The target is a bacterial two-component system response regulator, or possibly one domain of it. Its site is a largely helical surface where charged and nonpolar side chains lie close together. The binder is a nanobody, numbered sequentially along its chain rather than by an antibody scheme.

Target sequence: MSESAQSISDKAILCVDDEAIILLALQQELKRNLGNQFIYERAKSAEDALRILDELSKDGIHVILIISDWLMPGMKGDEFIEIVKQTYPEIKVIMITGQADKAAIERVSSISSVAAVLKKPWRAEELIHTVRSTCSTCL

Starting nanobody: EVQLVESGGGLVQAGGSLRLSCVASGISDSIFQYAWYRQPPGNERDWVATILRDNIWEADSVKGRFTVSRDNAKNTLYLQMNSLEPEDTATYYCWDFIHGIWGQGTLVTVSS

A model of the two together, with the target as the first chain:
Amino acid sequence: MSESAQSISDKAILCVDDEAIILLALQQELKRNLGNQFIYERAKSAEDALRILDELSKDGIHVILIISDWLMPGMKGDEFIEIVKQTYPEIKVIMITGQADKAAIERVSSISSVAAVLKKPWRAEELIHTVRSTCSTCL
Amino acid sequence: EVQLVESGGGLVQAGGSLRLSCVASGISDSIFQYAWYRQPPGNERDWVATILRDNIWEADSVKGRFTVSRDNAKNTLYLQMNSLEPEDTATYYCWDFIHGIWGQGTLVTVSS
Repeated sequence: MSESAQSISDKAILCVDDEAIILLALQQELKRNLGNQFIYERAKSAEDALRILDELSKDGIHVILIISDWLMPGMKGDEFIEIVKQTYPEIKVIMITGQADKAAIERVSSISSVAAVLKKPWRAEELIHTVRSTCSTCL
Repeated sequence: EVQLVESGGGLVQAGGSLRLSCVASGISDSIFQYAWYRQPPGNERDWVATILRDNIWEADSVKGRFTVSRDNAKNTLYLQMNSLEPEDTATYYCWDFIHGIWGQGTLVTVSS
């Protein structure tokens, strides 16, 4: 029996941040702890993330988790999350932020699809604990 | 080489309408993936609307008043703006987020 051309996973985790260093750090930490059972996608903007979500959906790949920056140039994180909630209501969202006041964090945390809010810089164990808690049935 | 040119801006009274156009040149794709943004005077650029394949999303502040459409044969994206308010005063930009290209902008001024 040949294993060539077989898909390695039908599940993905999408990281969204306008800073490439953050995207690489997230991907490294996730891959180290969760391995190759997921496709790890990276987007540099909310619109790039929407494009990737559309492509993965058409390919039958289920995005289970989005880890997104709160403050991005262009479409803001809260606007992006509302689109995700409307278009892909199953996807769970973890927001990361470098600097936000308590009211902004509280408002984002109240959005039904937002499972957690983490501050930059994150601790690796905090990030992985949050991901495992958010996706307990899919890990 | 992709270039975007916005047009259709101008001075309009509150309650009025304008139709903005964004003409893309140097594109051979049959699929448009674009966004409209606006920059009010002295402020950051704000997201207005995005079109991606069959999906259209609008910011809450313009929902029900602005309509996005496209004409693939003309490589043109449109923003129909109705029931304009003074708070809609801004320079409006289109953005090709596939190629990372912004237009030069078109100024819309809504007087009360």

The starting nanobody's framework Y37 hydrogen-bonds to target E47 and the backbone of M75, while its W47 rests on target M75, E79 and I83. CDR2 reaches target L50, D54, K58, I83 and T87, and CDR3 covers target E47 and R51. Each candidate makes swaps in the incumbent, the best nanobody so far. All structures and outcomes here are computed, so the effects are plausible but untested by experiment.

## Candidate 1

A35W/L52R/W57Y is predicted to diminish binding sharply. The incumbent's CDR2 residues L52 and W57 both lie against target L50, and W57 also touches I83 and hydrogen-bonds to T87. The candidate has no reliable pose, though a charge beside that nonpolar patch and added bulk at CDR1 position 35 are possible liabilities.

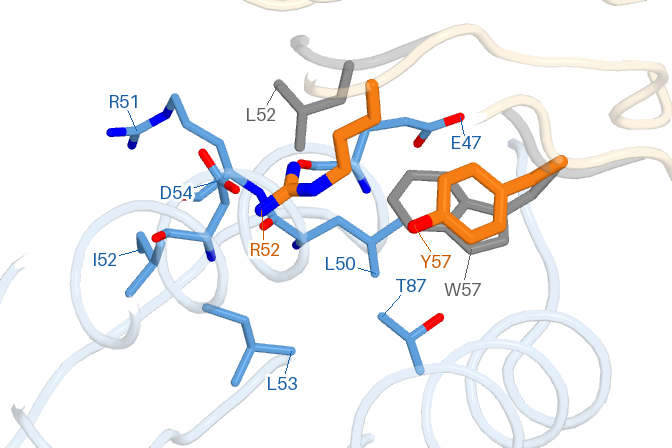
W57Y and L52R on the earlier pose near target L50, D54 and T87, with old side chains gray, new ones orange and target residues blue. Only one of the repeated predictions is pictured each time, with dashes for its possible hydrogen bonds; the text follows the consensus of the predictions, so the two can differ.

## Candidate 2

L52A/N55M/W95F comes out far behind in the prediction. It shrinks the side chains resting on target L50 (from position 52) and E47 (from CDR3 position 95), and replaces an asparagine that grazes target D54. Lost packing may matter, but the model finds no convincing arrangement.

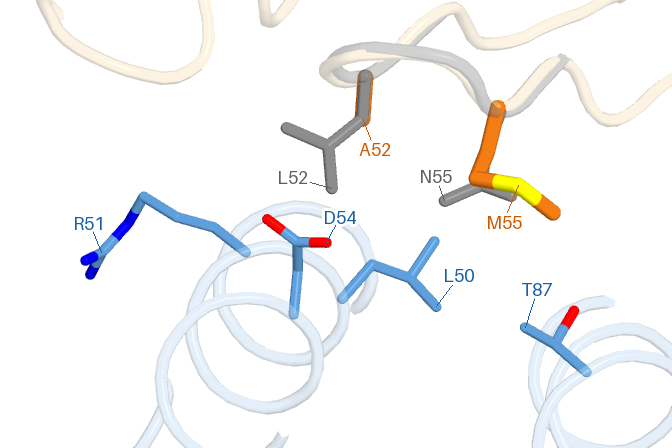
L52A and N55M on the earlier pose, near target L50, R51, D54 and T87.

## Candidate 3

A35P/T50I/L52I is expected to hurt. The nanobody's A35 and T50 only brush target E47, with T50 also near M75. Proline could strain the backbone and isoleucine reshapes the contact with target L50, but the docking is too uncertain to say.

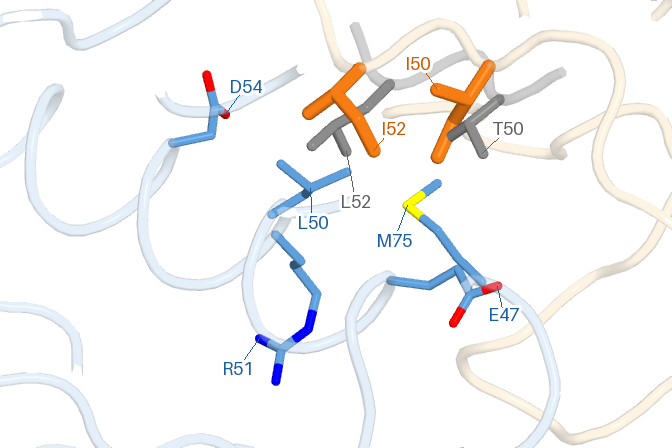
L52I and T50I near target E47, L50 and M75.

## Candidate 4

With A35L/T50Y/N55R, the nanobody is much less likely to bind, by the model. All three swaps enlarge residues that lightly touch target E47, M75 or D54. Crowding is a possible cause, with no dependable pose to confirm it.

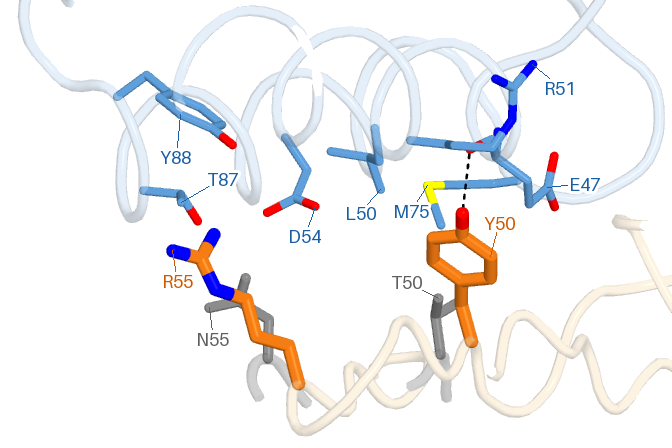
T50Y and N55R near target E47, D54, M75 and T87.

## Candidate 5

E58Y is predicted to boost binding and becomes the incumbent. Neither side chain at this CDR2 position touches the target consistently, so direct contacts do not explain the gain. Removing a negative charge might suit this acid-rich site.

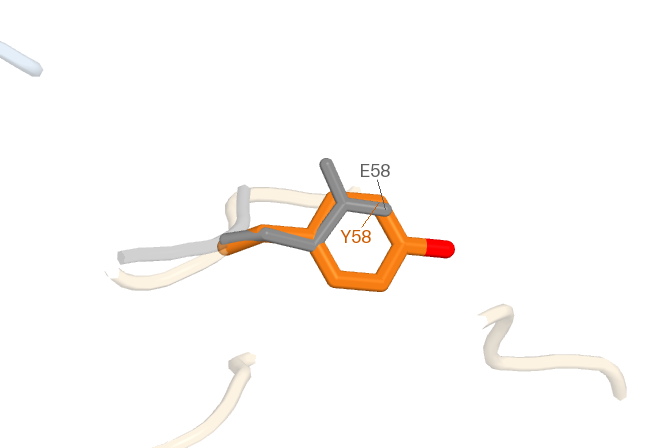
E58Y, with no target residue close enough to be drawn.

## Candidate 6

I56T comes out behind in the prediction. This CDR2 position has no stable target contact before or after, yet the nanobody's Y37 loses its packing on target E47, and its I98 leaves R51. The effect appears indirect, perhaps through loop shape.

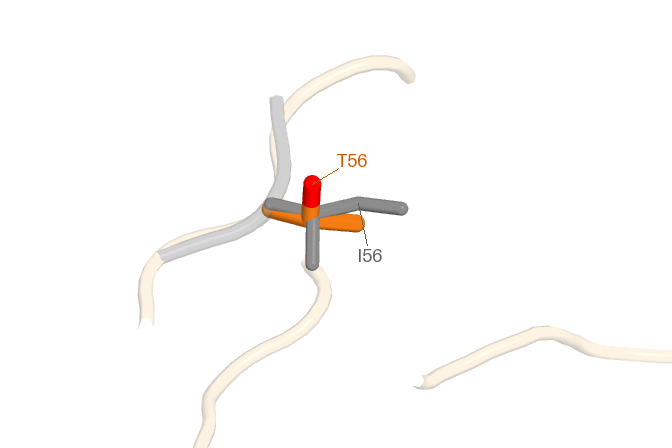
I56T, with no target residue close enough to be drawn.

## Candidate 7

S28T/L52F/I56T is expected to hurt considerably. Of the replaced residues, only L52 steadily engages the target, at L50, R51 and D54. The candidate's placement is unresolved, and since I56T is unfavorable alone, the phenylalanine cannot be singled out.

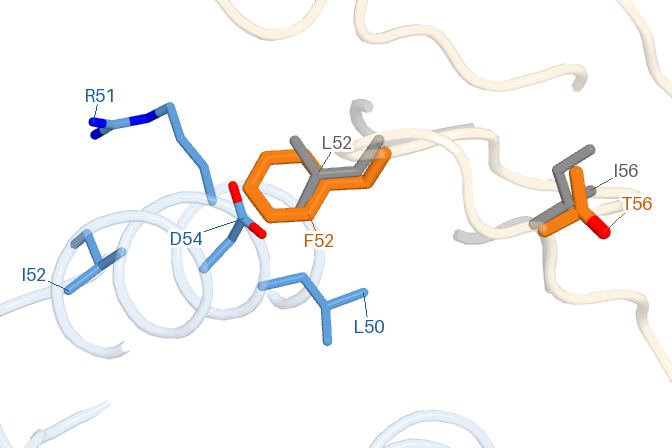
L52F and I56T on the earlier pose, near target L50, R51 and D54.

## Candidate 8

The swaps L52I/R53Y/F97V are predicted to diminish binding greatly. Tyrosine at CDR2 position 53 merely packs on target D54, where arginine forms a salt bridge. Nanobody I52 keeps target L50 and R51 but loses D54, and its V97 stays on target E47 while Y37 loses packing there. The missing charge pair is a likely contributor, despite the old arginine's closeness to positively charged target K58.

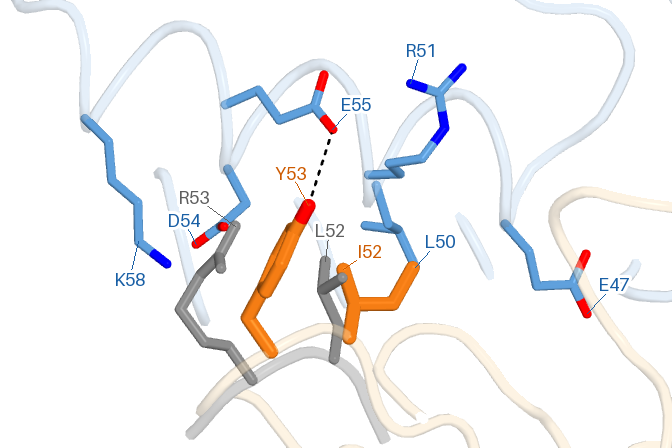
L52I and R53Y near target L50, R51, D54 and K58.

## Candidate 9

W57A/F97I/I98S falls far behind in the prediction. Alanine only skims target I83 and Q86, giving up the tryptophan's packing and its hydrogen bond to T87. The nanobody shifts: its I97 moves to target L50, its S98 hydrogen-bonds to D54, and its L52 trades L50 and R51 for T87. Its Y37 also loses the bond to target M75. The new contacts seem insufficient compensation.

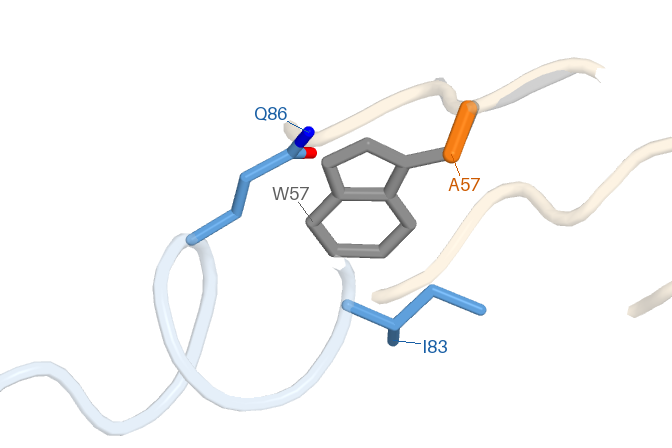
W57A near target I83 and Q86, with the old binder laid onto the new pose.

## Candidate 10

N55A alone leaves the nanobody far less likely to bind, by the model. A faint contact with target D54 disappears, as does packing by nanobody Y37 on target E47 and by L52 and I98 on target R51. The asparagine may support CDR2 in this pose.

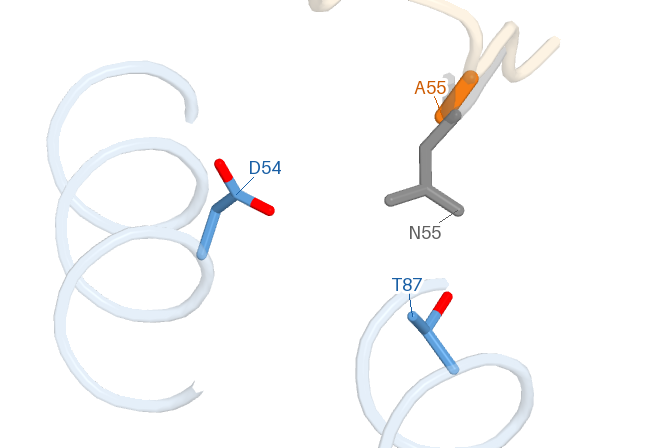
N55A near target D54 and T87.

## Candidate 11

L52G/W95F/F97R is expected to hurt badly. Glycine removes the side chain covering target L50, R51 and D54, and both CDR3 aromatics on target E47 change. Arginine could in principle pair with that glutamate, but no credible complex emerges.

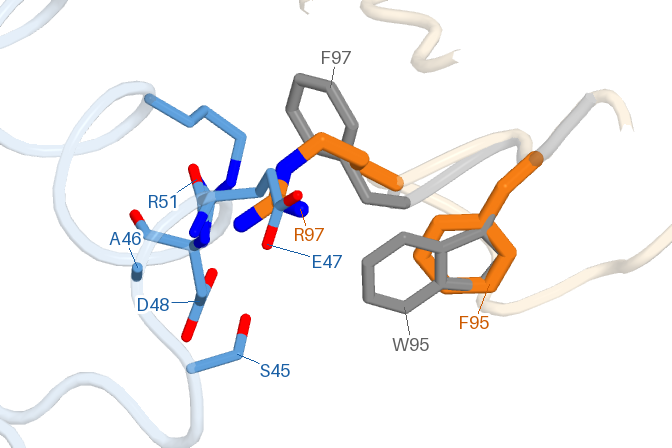
F97R and W95F on the earlier pose, near target E47, D48 and R51.

## Candidate 12

For L52W/R53L/F97Y, predicted binding diminishes steeply. Leucine cannot keep the salt bridge to target D54, while larger side chains replace those on target L50 and E47. Either change could contribute, and the pose remains undetermined.

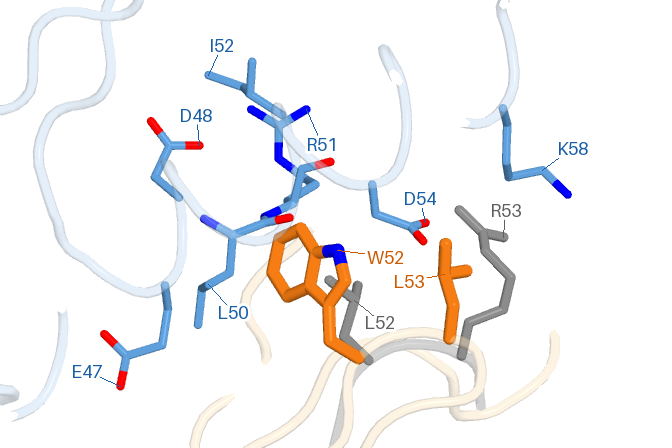
L52W and R53L on the earlier pose, near target L50, R51, D54 and K58.

## Candidate 13

Q33R/L52I/F97Y ends up a long way behind in the prediction. The incumbent's CDR1 Q33 grazes target R51, so arginine there might repel it. The other swaps alter packing on target L50 and E47, and no trustworthy pose separates their effects.

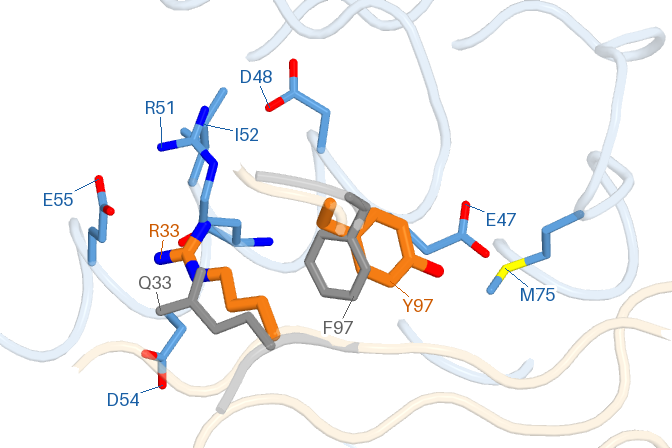
F97Y and Q33R on the earlier pose, near target E47, R51 and D54.

## Candidate 14

By the model, I31L/W57G/F97I is much less likely to bind. The nanobody's I31 has no lasting target contact, but its W57 reaches target L50, I83 and T87, and its F97 covers E47. Stripping both rings may leave too little packing, although the model cannot place this candidate confidently.

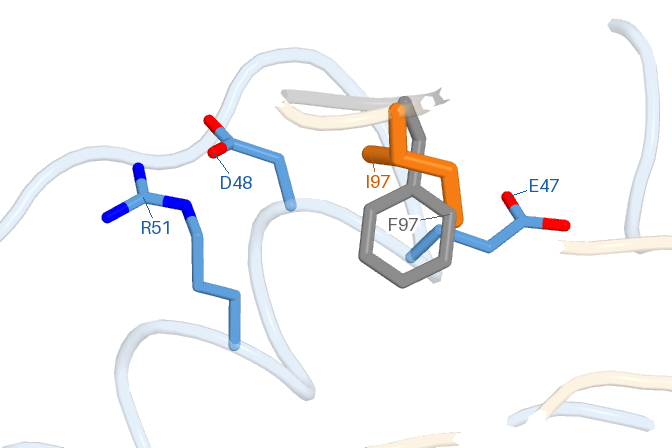
F97I on the earlier pose, near target E47, D48 and R51.

## Candidate 15

L52F/N55A/W57G comes out ahead in the prediction and replaces the incumbent. The pose shifts, and nanobody F52 spans target L50, D54, I83, T87 and Y88, taking over the surface vacated by W57. Nanobody A55 settles on target I83 and Q86, while G57 only brushes I83. The nanobody's T50 gains packing on target M75 and I83, its W47 exchanges I83 for G74, and its Y37 loses contacts with G74 and M75.

Each swap appears in an earlier unfavorable candidate, N55A on its own. They therefore seem to cooperate, perhaps because the small residues make room for the relocated ring.

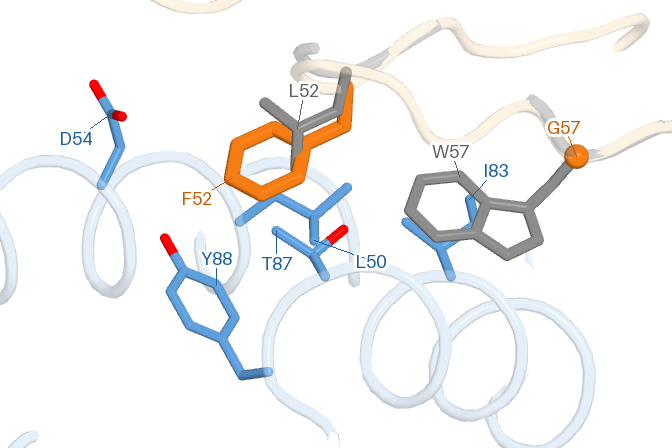
L52F and W57G near target L50, D54, I83, T87 and Y88, with the old binder laid onto the new pose.

## Candidate 16

F32Y/Q33L/F97I is expected to help and is carried forward. In CDR1, F32 has no regular target contact, whereas Y32 packs on target D54 and hydrogen-bonds to D54 and K58. Nanobody L33 gives up glutamine's hydrogen bond to target D54 for packing on L50 and R51. In CDR3, I97 keeps target E47 but loses L50. Polar and nonpolar roles appear better distributed, though no swap is isolated.

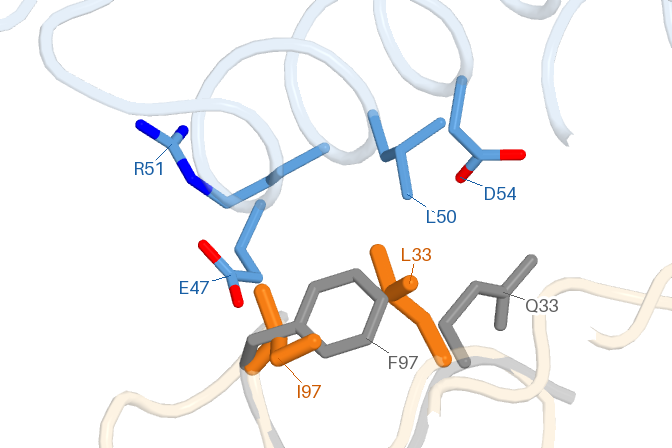
F97I and Q33L near target E47, L50, R51 and D54.

## The resulting design

Candidate 16 is the best overall, carrying F32Y/Q33L/L52F/N55A/W57G/E58Y/F97I. It comes out far ahead of the start in the prediction, with a confidently modelled interface.

Final nanobody: EVQLVESGGGLVQAGGSLRLSCVASGISDSIYLYAWYRQPPGNERDWVATIFRDAIGYADSVKGRFTVSRDNAKNTLYLQMNSLEPEDTATYYCWDIIHGIWGQGTLVTVSS

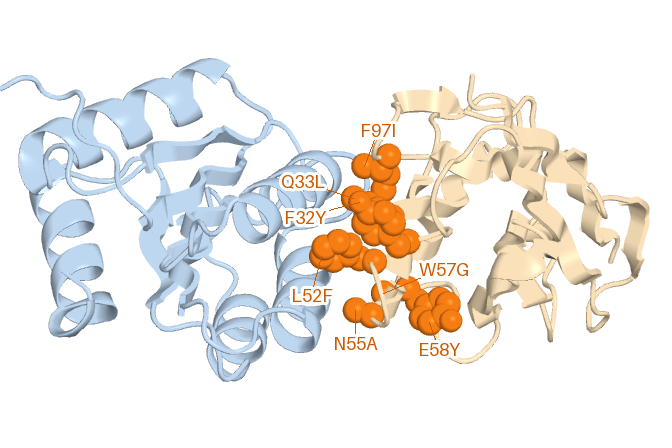
The final complex, with the target pale blue, the binder pale orange and side chains that differ from the start as orange spheres.

The predictions favor nonpolar coverage of target L50, I83, T87 and Y88 by an aromatic ring at nanobody position 52, accompanied by small residues at 55 and 57. Leucine at 33 extends that coverage to target R51. Target D54 suits polar partners: a salt bridge from nanobody R53 and a hydrogen bond from Y32, which also reaches target K58. Target E47 takes a hydrogen bond from nanobody Y37 and packing from W95 and I97, while nanobody W47 and T50 cover the region around target M75. Tyrosine is favored over glutamate at nanobody position 58 despite lacking steady contact. Nanobody D60 remains near the like-charged target E79, an untested liability.

The predictions disfavor threonine at nanobody position 56 and, less certainly because the swaps are grouped, replacing R53, enlarging position 35, or shrinking 57 without another ring to cover the exposed patch. Above all, they favor treating CDR2 positions 52, 55 and 57 as a unit.